A histidine sat on a strand in the binding site of the ferric uptake regulation protein from Emticicia. The site combined such strands with a neighbouring helix, and a three-helix minibinder of 64 residues lay against both. Nothing was tested at the bench: the structures and all effects on binding were a model's predictions.

Target sequence: MKDIHYEKAVAKFLIFLEEKGLRKTTERMMMLEEIYSRHDHFDAEDLYKTMVDKKQYVSRATIYNNLEVLLECGLIRKNQFGNNVTKYEKAANFRQHDHLICLDCQQVKEFCDPRLQQIQKMIGEMMKFEITQHDLLLYGHCEKADCENKKVLNN

Starting binder sequence: SEREFRELHVETLEVLQFMAKKGIISEAERIAKGRIAFAYLSSGNQESLEDLFRELVARLAANR

Predicted structure:
Amino acid sequence: MKDIHYEKAVAKFLIFLEEKGLRKTTERMMMLEEIYSRHDHFDAEDLYKTMVDKKQYVSRATIYNNLEVLLECGLIRKNQFGNNVTKYEKAANFRQHDHLICLDCQQVKEFCDPRLQQIQKMIGEMMKFEITQHDLLLYGHCEKADCENKKVLNN
Amino acid sequence: SEREFRELHVETLEVLQFMAKKGIISEAERIAKGRIAFAYLSSGNQESLEDLFRELVARLAANR
């Protein structure tokens, strides 16, 4: 059974490709699958050798290009080690914003409020934590006149 | 984890919203499936929410 984290990565990648006008190629999807089956740091050559061993014909140039696309999408991370060697790894999570959800129409909206940064800092000082992220979900209702549920049902 | 479950709910709504924007599903289907996703979250039914999410990703992948 495929990991749900992989399915989340597939969704994010497909949406990104569509929004950027990039083609969904077999090579790109094969690379994503291979990367998300791994639990290690790897370089482009490690990936190339693995894909060749699986008879997945992808040029080195294609691998480098697709790694840059995956970096832009936030699906992999890039690290440099003391030997000037670039290594990659799959991303552990993808969220960057807080969210509002309408319980009537199920619309989701992103937001970023700097006052949450202040609260996070205050709590970190009080509790002696280095806080690296937060995740806030707010549930509620669109104002009645603007709820997409009412408009969609009349269409 | 509970955090991962809540994240999956948001991600499910985002996929639904994108699919409706692109005409892959209707706005009525987006709302109906969004309500189902919230019901799964509210009842702690993570497996059903994962199944729904996988179904949506499969439909999105099959589109072109």
């Amino acid at each position: 059974m495929k990991d749900i984290h992989y399915e989340k990565a597939v969704a994010k990648f497909l949406i990104f490709l569509e929004e950027k006008g990039l083609r969904k190629t077999t090579e790109r999807m094969m690379m994503l699958e291979e990367i998300y089956s791994r639990h290690d740091h790897f370089d482009a050559e490690d990936l190339y050798k693995t894909m060749v061993d699986k008879k997945q014909y992808v040029s080195r140039a294609t691998i480098y290009n697709n790694l840059e696309v995956l970096l832009e999408c936030g699906l992999i991370r890039k690290n440099q080690f003391g030997n000037n060697v670039t290594k990659y790894e799959k991303a552990a999570n993808f969220r960057q914003h807080d969210h509002l959800i309408c319980l009537d129409c199920q619309q989701v909206k992103e937001f970023c409020d700097p006052r949450l940064q202040q609260i996070q800092k205050m709590i970190g000082e009080m509790m002696k934590f280095e806080i690296t992220q937060h995740d806030l979900l707010l549930y509620g209702h669109c104002e009645k006149a603007d709820c997409e549920n009412k408009k969609v049902l009349n269409n | 984890s509970e955090r991962e479950f809540r994240e999956l709910h948001v991600e499910t709504l985002e996929v639904l919203q994108f699919m409706a924007k692109k005409g892959i599903i209707s706005e009525a289907e987006r709302i109906a499936k969004g309500r189902i996703a919230f019901a799964y979250l509210s009842s702690g039914n993570q497996e059903s929410l994962e199944d729904l999410f996988r179904e949506l990703v499969a439909r999105l992948a099959a589109n072109r």

Each step changed the binder and was compared with the current lead, initially the starting design.

The first step combined Leu8Ala and Arg54Ala. Leu8, in helix 1, had rested against target Ile4 and Lys8, while Arg54, in helix 3, had met target Ile4 and Glu7 and hydrogen-bonded to the Lys2 backbone. The predicted result was a loss of binding relative to the current lead. The alanines only grazed target Lys8 and Glu7, so lost packing was the likely cost, though neither change was isolated.

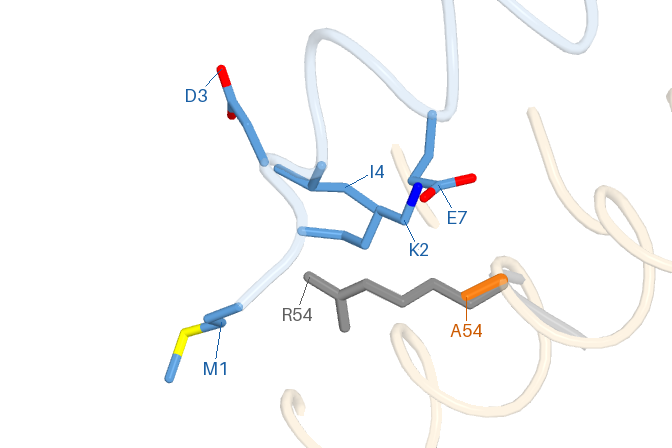
Arg54Ala is shown with the old side chain gray, the new one orange, and target residues including Lys2, Ile4 and Glu7 blue. Only one of the repeated predictions is pictured each time, with dashes for its possible hydrogen bonds; only those that persist from model to model count as bonds in the text.

Glu27Arg and Leu41Ile both fell in helix 2, where Glu27 had sat near the like-charged target Glu148 and Leu41 had brushed target Tyr139. Interaction with the target was predicted to be strongly disfavoured. The binder could not be placed reliably, leaving no contacts to explain why a seemingly helpful charge reversal and a conservative swap fared so poorly together.

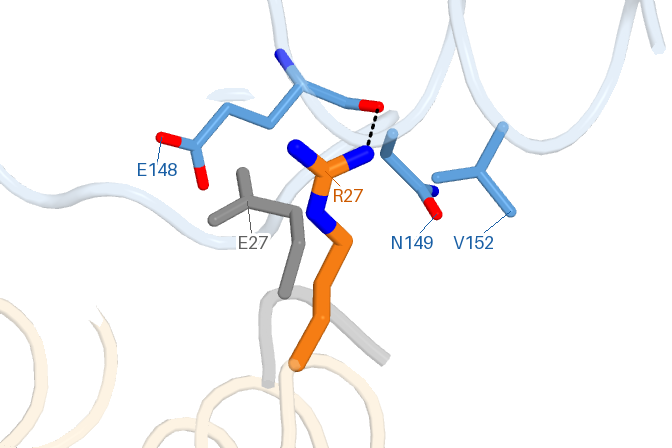
Glu27Arg is shown with target Glu148, Asn149 and Val152.

Leu8Phe enlarged the helix 1 side chain lying on target Ile4 and Lys8. It weakened the modelled interaction. The ring met the same partners, so the contacts gave no explanation, although a rigid aromatic may have fitted less comfortably than leucine.

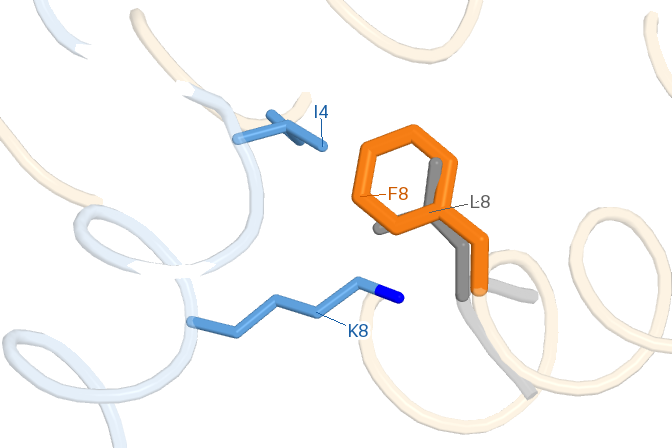
Leu8Phe appears beside target Ile4 and Lys8.

Phe38Met and Phe53Lys replaced a helix 2 ring on target Leu103 and a helix 3 ring against target Glu7 and Lys8. When they were introduced, predicted binding declined sharply. No dependable arrangement of the complex emerged. Losing the rings may have disturbed the interface or the binder's own core.

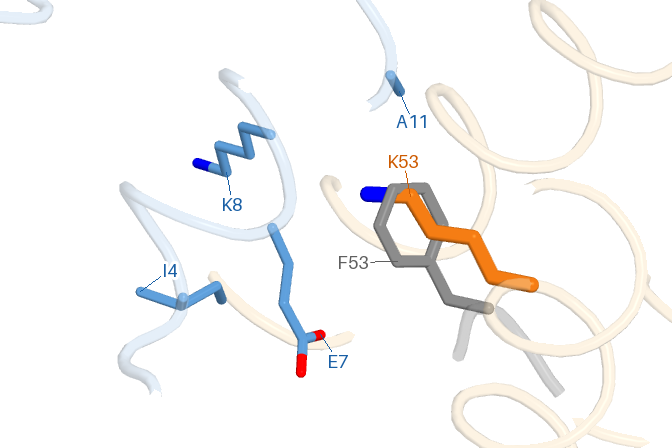
Phe53Lys is shown with target Ile4, Glu7, Lys8 and Ala11.

Val57Arg came with Arg64Pro. Val57, in helix 3, had leaned on target Val10, and the terminal Arg64 had just reached target Lys24. Following these changes, the complex was predicted to be less stable. Arg57 touched target Val10 and Ala11 and formed a salt bridge with target Glu7, but Pro64 held no lasting contact, and binder Lys22 lost its bridge to target Glu18. The new ion pair apparently did not offset the costs.

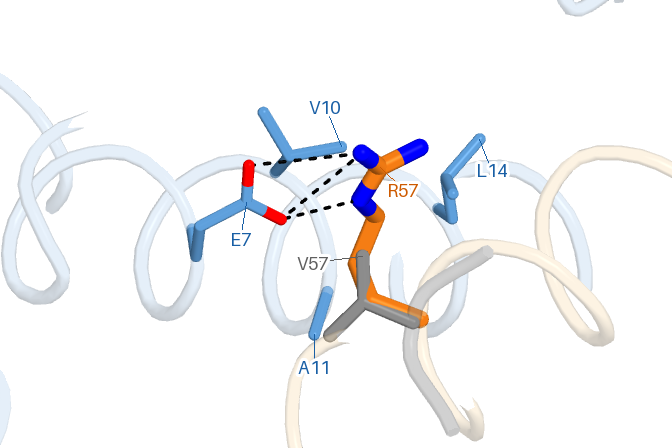
Val57Arg appears with target Glu7, Val10, Ala11 and Leu14.

Arg6Val and Phe53Asp altered a helix 1 contact with target Leu137 and the ring against target Glu7 and Lys8. The result was a large loss in computed binding. The model found no trustworthy placement. Both variants that put a charge at binder position 53 behaved this way, suggesting a need for hydrophobic bulk there, though each carried another change.

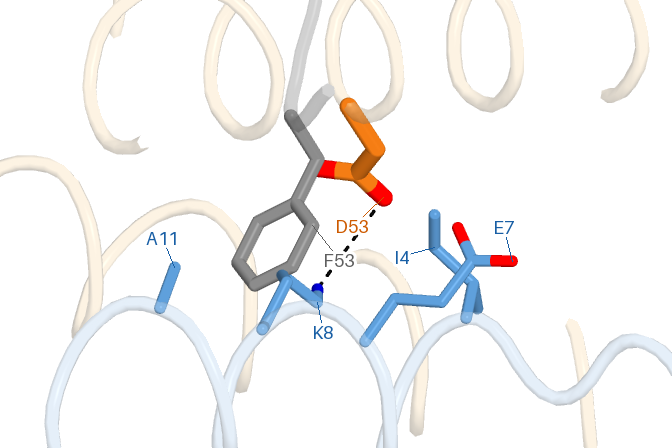
Phe53Asp is shown with target Ile4, Glu7, Lys8 and Ala11.

Gln17Tyr and Arg35Ile replaced side chains that hydrogen-bonded to the target backbone, Gln17 from helix 1 to Val108 and Arg35 from helix 2 to Asp104. Under this variant, the predicted interaction was disfavoured. Tyr17 found no steady partner, Ile35 only skimmed target Gln106, and binder Arg30 lost its bond to that glutamine's backbone. This stretch probably suited flexible hydrogen-bond donors.

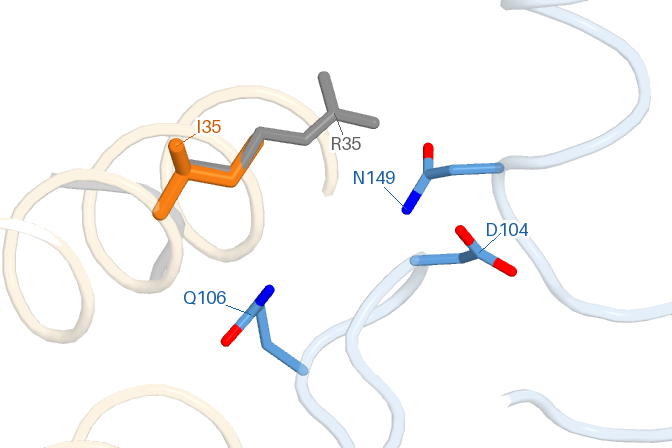
Arg35Ile appears with target Asp104, Gln106 and Asn149.

Leu13Tyr changed a helix 1 residue seated on target Ile101 and Val108. It left the predicted interaction about as strong as before. Tyrosine kept both partners and reached target Gln106, while binder Arg6 gained a salt bridge to target Asp135. The strands seemed to have room for a ring without rewarding it, and leucine was retained.

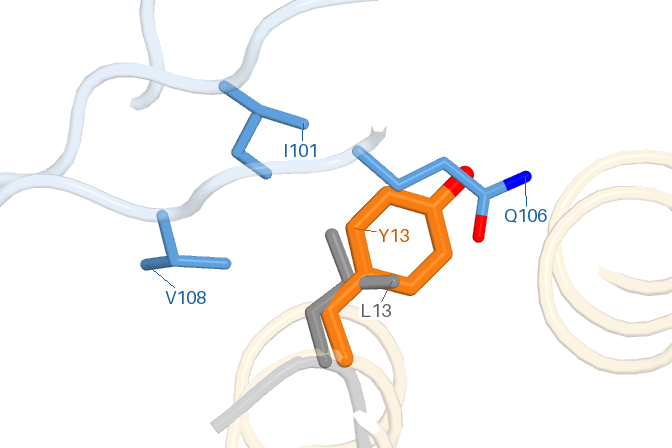
Leu13Tyr is shown with target Ile101, Gln106 and Val108.

Arg3Lys and Leu41Val involved glancing contacts, from helix 1 to target Gln133 and Asp135 and from helix 2 to target Tyr139. With both introduced, modelled binding held steady. Lys3 touched as lightly as arginine had, and Val41 made no persistent contact. These peripheral contacts probably contributed little, and neither change was kept.

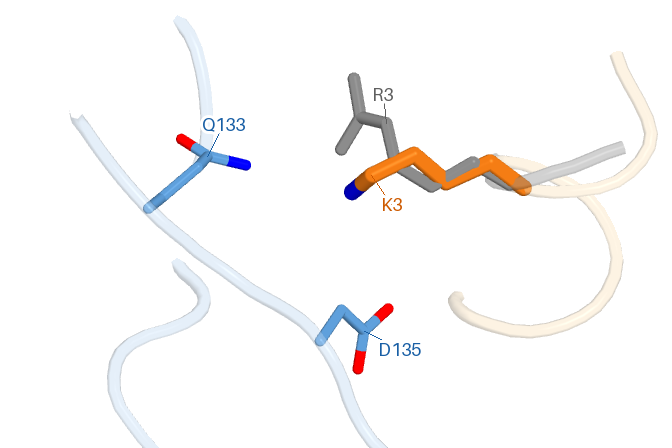
Arg3Lys appears beside target Gln133 and Asp135.

Gln46Arg added a positive charge in helix 3, where glutamine had no regular target partner. Following the change, the complex was predicted to be more stable, and this variant became the current lead. Arg46 had no regular partner either. Elsewhere, binder Gln17 settled against target Val108 and binder Asn63 made a backbone hydrogen bond to target Lys24. Any benefit was presumably indirect, since local contacts did not explain it.

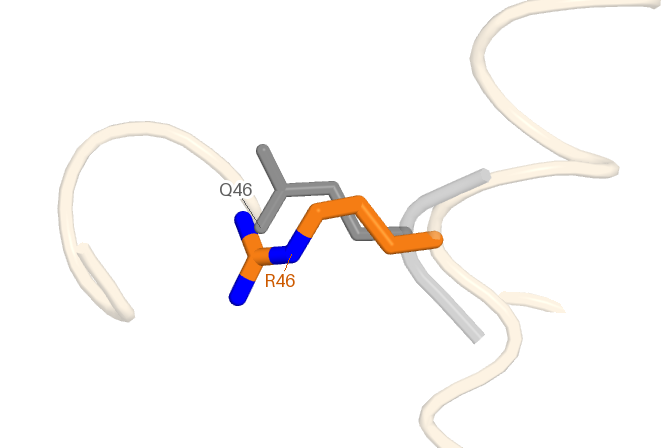
Gln46Arg is shown with no target residue near enough to draw.

Arg64Leu replaced the terminal residue that had grazed target Lys24. The predicted result was a gain in binding over the current lead, and the change was carried forward. Leu64 lay against target Leu14 and Glu18. It probably extended the nonpolar contact along the target helix, and removing a positive charge near a lysine may also have helped.

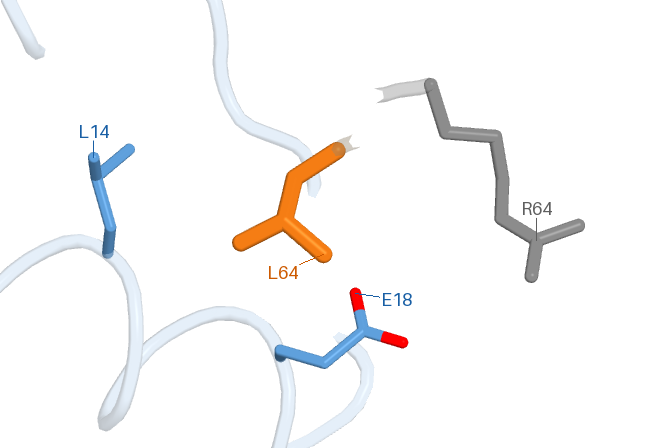
Arg64Leu appears with target Leu14 and Glu18.

His9Ser shortened a helix 1 residue that, in the current lead, only brushed target Ile101 and Tyr139. The computed interaction was essentially unaffected. Serine made no sustained contact, suggesting that the ring had added little. Histidine stayed.

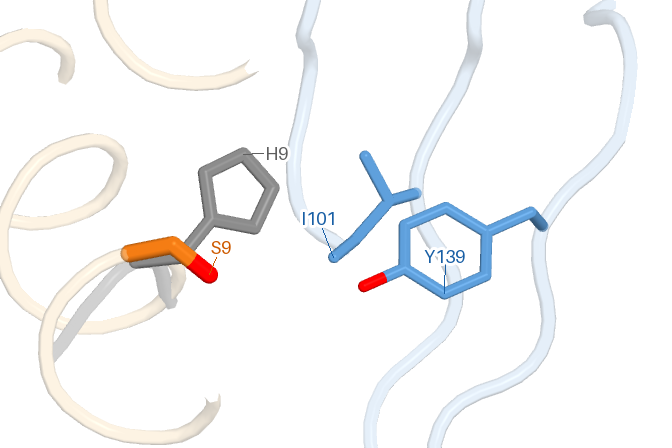
His9Ser is shown with target Ile101 and Tyr139.

Gly34Ala was paired with Arg54Val. Gly34, in helix 2, had scarcely reached target Gln106, while Arg54 had lain along target Met1, Ile4 and Glu7 and bonded to the Lys2 backbone. The pair left predicted binding about the same and was not adopted. Ala34 pressed on target Gln106, which binder Arg35 no longer lay against. Val54 met target Lys2 and Glu7, and binder Glu50 and Asp51 formed salt bridges with that lysine. Gains and losses may have cancelled.

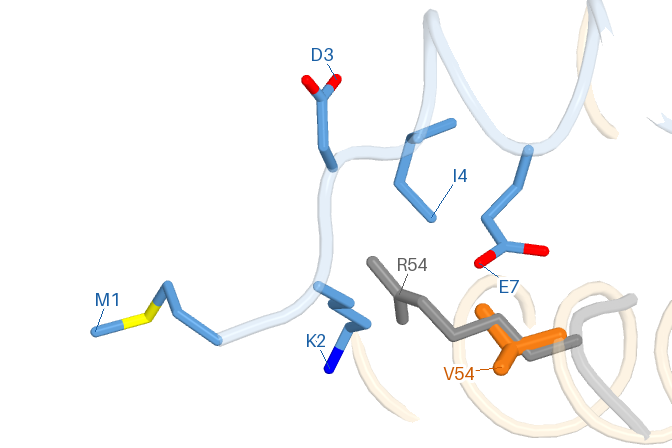
Arg54Val appears with target Met1, Lys2, Asp3, Ile4 and Glu7.

Leu60Phe enlarged the helix 3 residue resting on target Leu14. When it entered the current lead, predicted binding declined. The ring kept that contact and added target Ile15, so lost contacts were not the explanation. Its bulk may have strained the fit between helices.

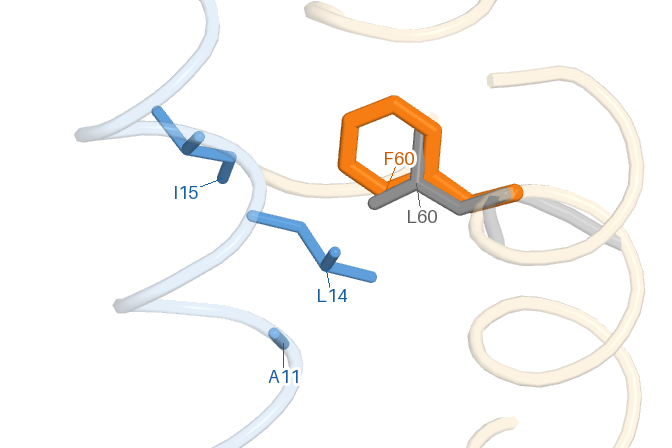
Leu60Phe is shown with target Ala11, Leu14 and Ile15.

Glu14Asn came with Leu64His. Glu14, in helix 1, had hydrogen-bonded to the target's strand histidine, His99, despite the nearby negative charge of target Glu110. Leu64 had covered target Leu14 and Glu18. After these changes, the modelled complex was less stable. Asn14 lost the hydrogen bond, His64 shifted to target Lys24, and binder Glu11 lost its salt bridge to target Lys8. Any of these could have contributed.

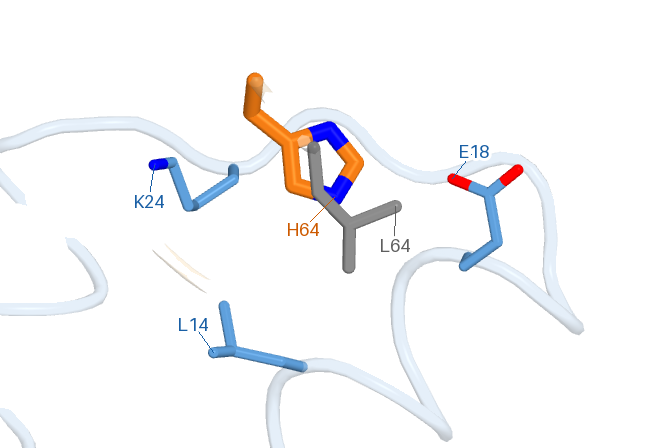
Leu64His appears with target Leu14, Glu18 and Lys24.

Glu11Asp was combined with Arg54Val. Glu11, in helix 1, had formed a salt bridge with target Lys8, and Arg54 had contacted target Met1, Lys2, Ile4 and Glu7. The result was a gain in predicted binding, and both changes joined the current lead. Asp11 kept the bridge with a shorter side chain, Val54 rested on target Lys2 and Glu7, and binder Asp51 paired with target Lys2. Since Arg54Val had been neutral alongside Gly34Ala, either the aspartate helped here or the alanine may have masked a benefit of valine.

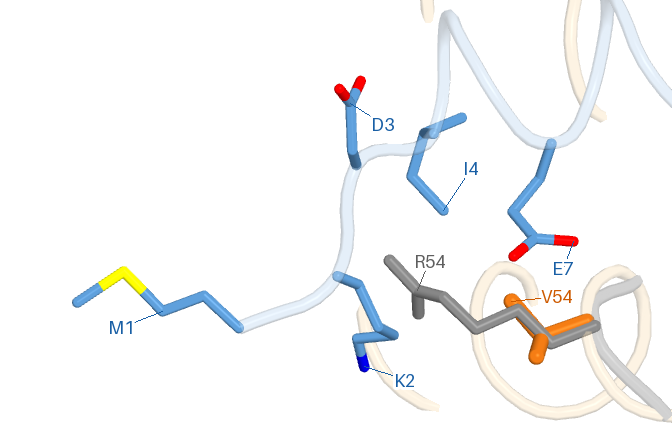
Arg54Val is shown with target Met1, Lys2, Asp3, Ile4 and Glu7.

Val15Phe put a ring in helix 1 where valine had lightly touched target Ala11 and Ile15. Under this variant, the interaction was predicted to be heavily disfavoured. Phenylalanine made fuller contact with both residues, which did not account for the loss. The space may have been too narrow to take a ring without strain.

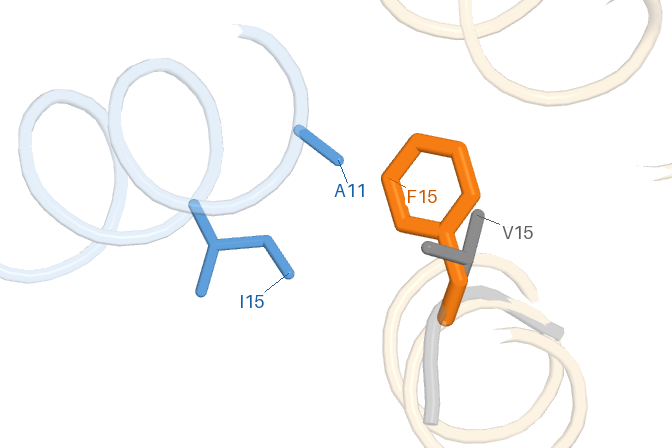
Val15Phe appears beside target Ala11 and Ile15.

Lys22Arg exchanged the helix 1 residue that formed a salt bridge with target Glu18. It left the expected strength of the interaction roughly unchanged. Arginine preserved the bridge, suggesting that either positive side chain served, and lysine was retained.

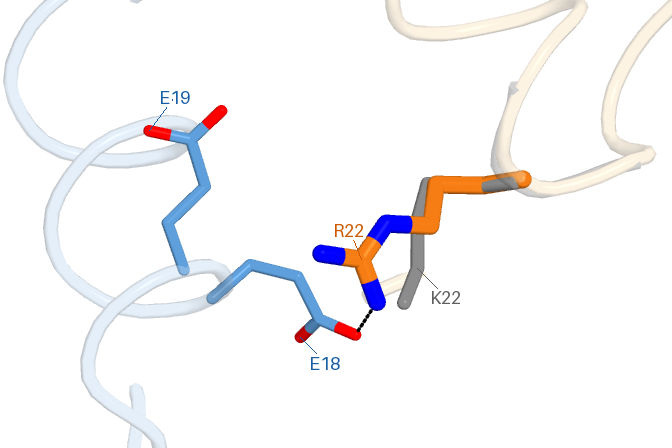
Lys22Arg is shown with target Glu18 and Glu19.

The best design overall carried Glu11Asp, Gln46Arg, Arg54Val and Arg64Leu. It was predicted to bind far better than the start, with a confidently modelled interface.

Final binder sequence: SEREFRELHVDTLEVLQFMAKKGIISEAERIAKGRIAFAYLSSGNRESLEDLFVELVARLAANL

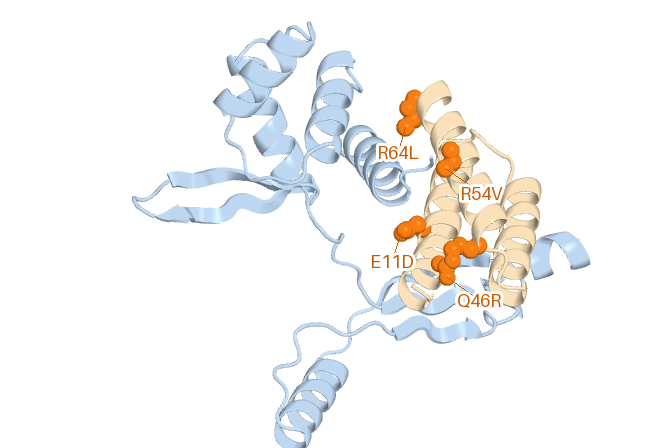
The whole final complex is shown with the target pale blue, the binder pale orange, and side chains that differ from the start as orange spheres.

Along the target helix, the predictions favoured moderately sized nonpolar side chains on the binder: leucine at 8, 60 and 64, and valine at 15 and probably 57. Phenylalanine was disfavoured at 8 and 60 and especially at 15, even where it added contact. The existing rings at 53 and, less certainly, 38 appeared worth keeping, and charge at 53 was best avoided. Around this packing, the favoured design paired Asp11 with target Lys8, a positive residue at 22 with target Glu18, and acids at 50 and 51 with target Lys2, beside binder Val54.

On the target's strands and loops, the predictions favoured keeping binder Glu14 for target His99, leucine or tyrosine at 13 for target Ile101 and Val108, and the binder's donors Gln17, Arg30 and Arg35 for the target backbone. Support for these polar residues came from paired changes or, for Arg30, from contacts alone. Binder positions 3 and 9 tolerated the changes tried, Glu27Arg with Leu41Ile was a combination to avoid, and arginine at 46 improved predicted binding without any steady contact with the target.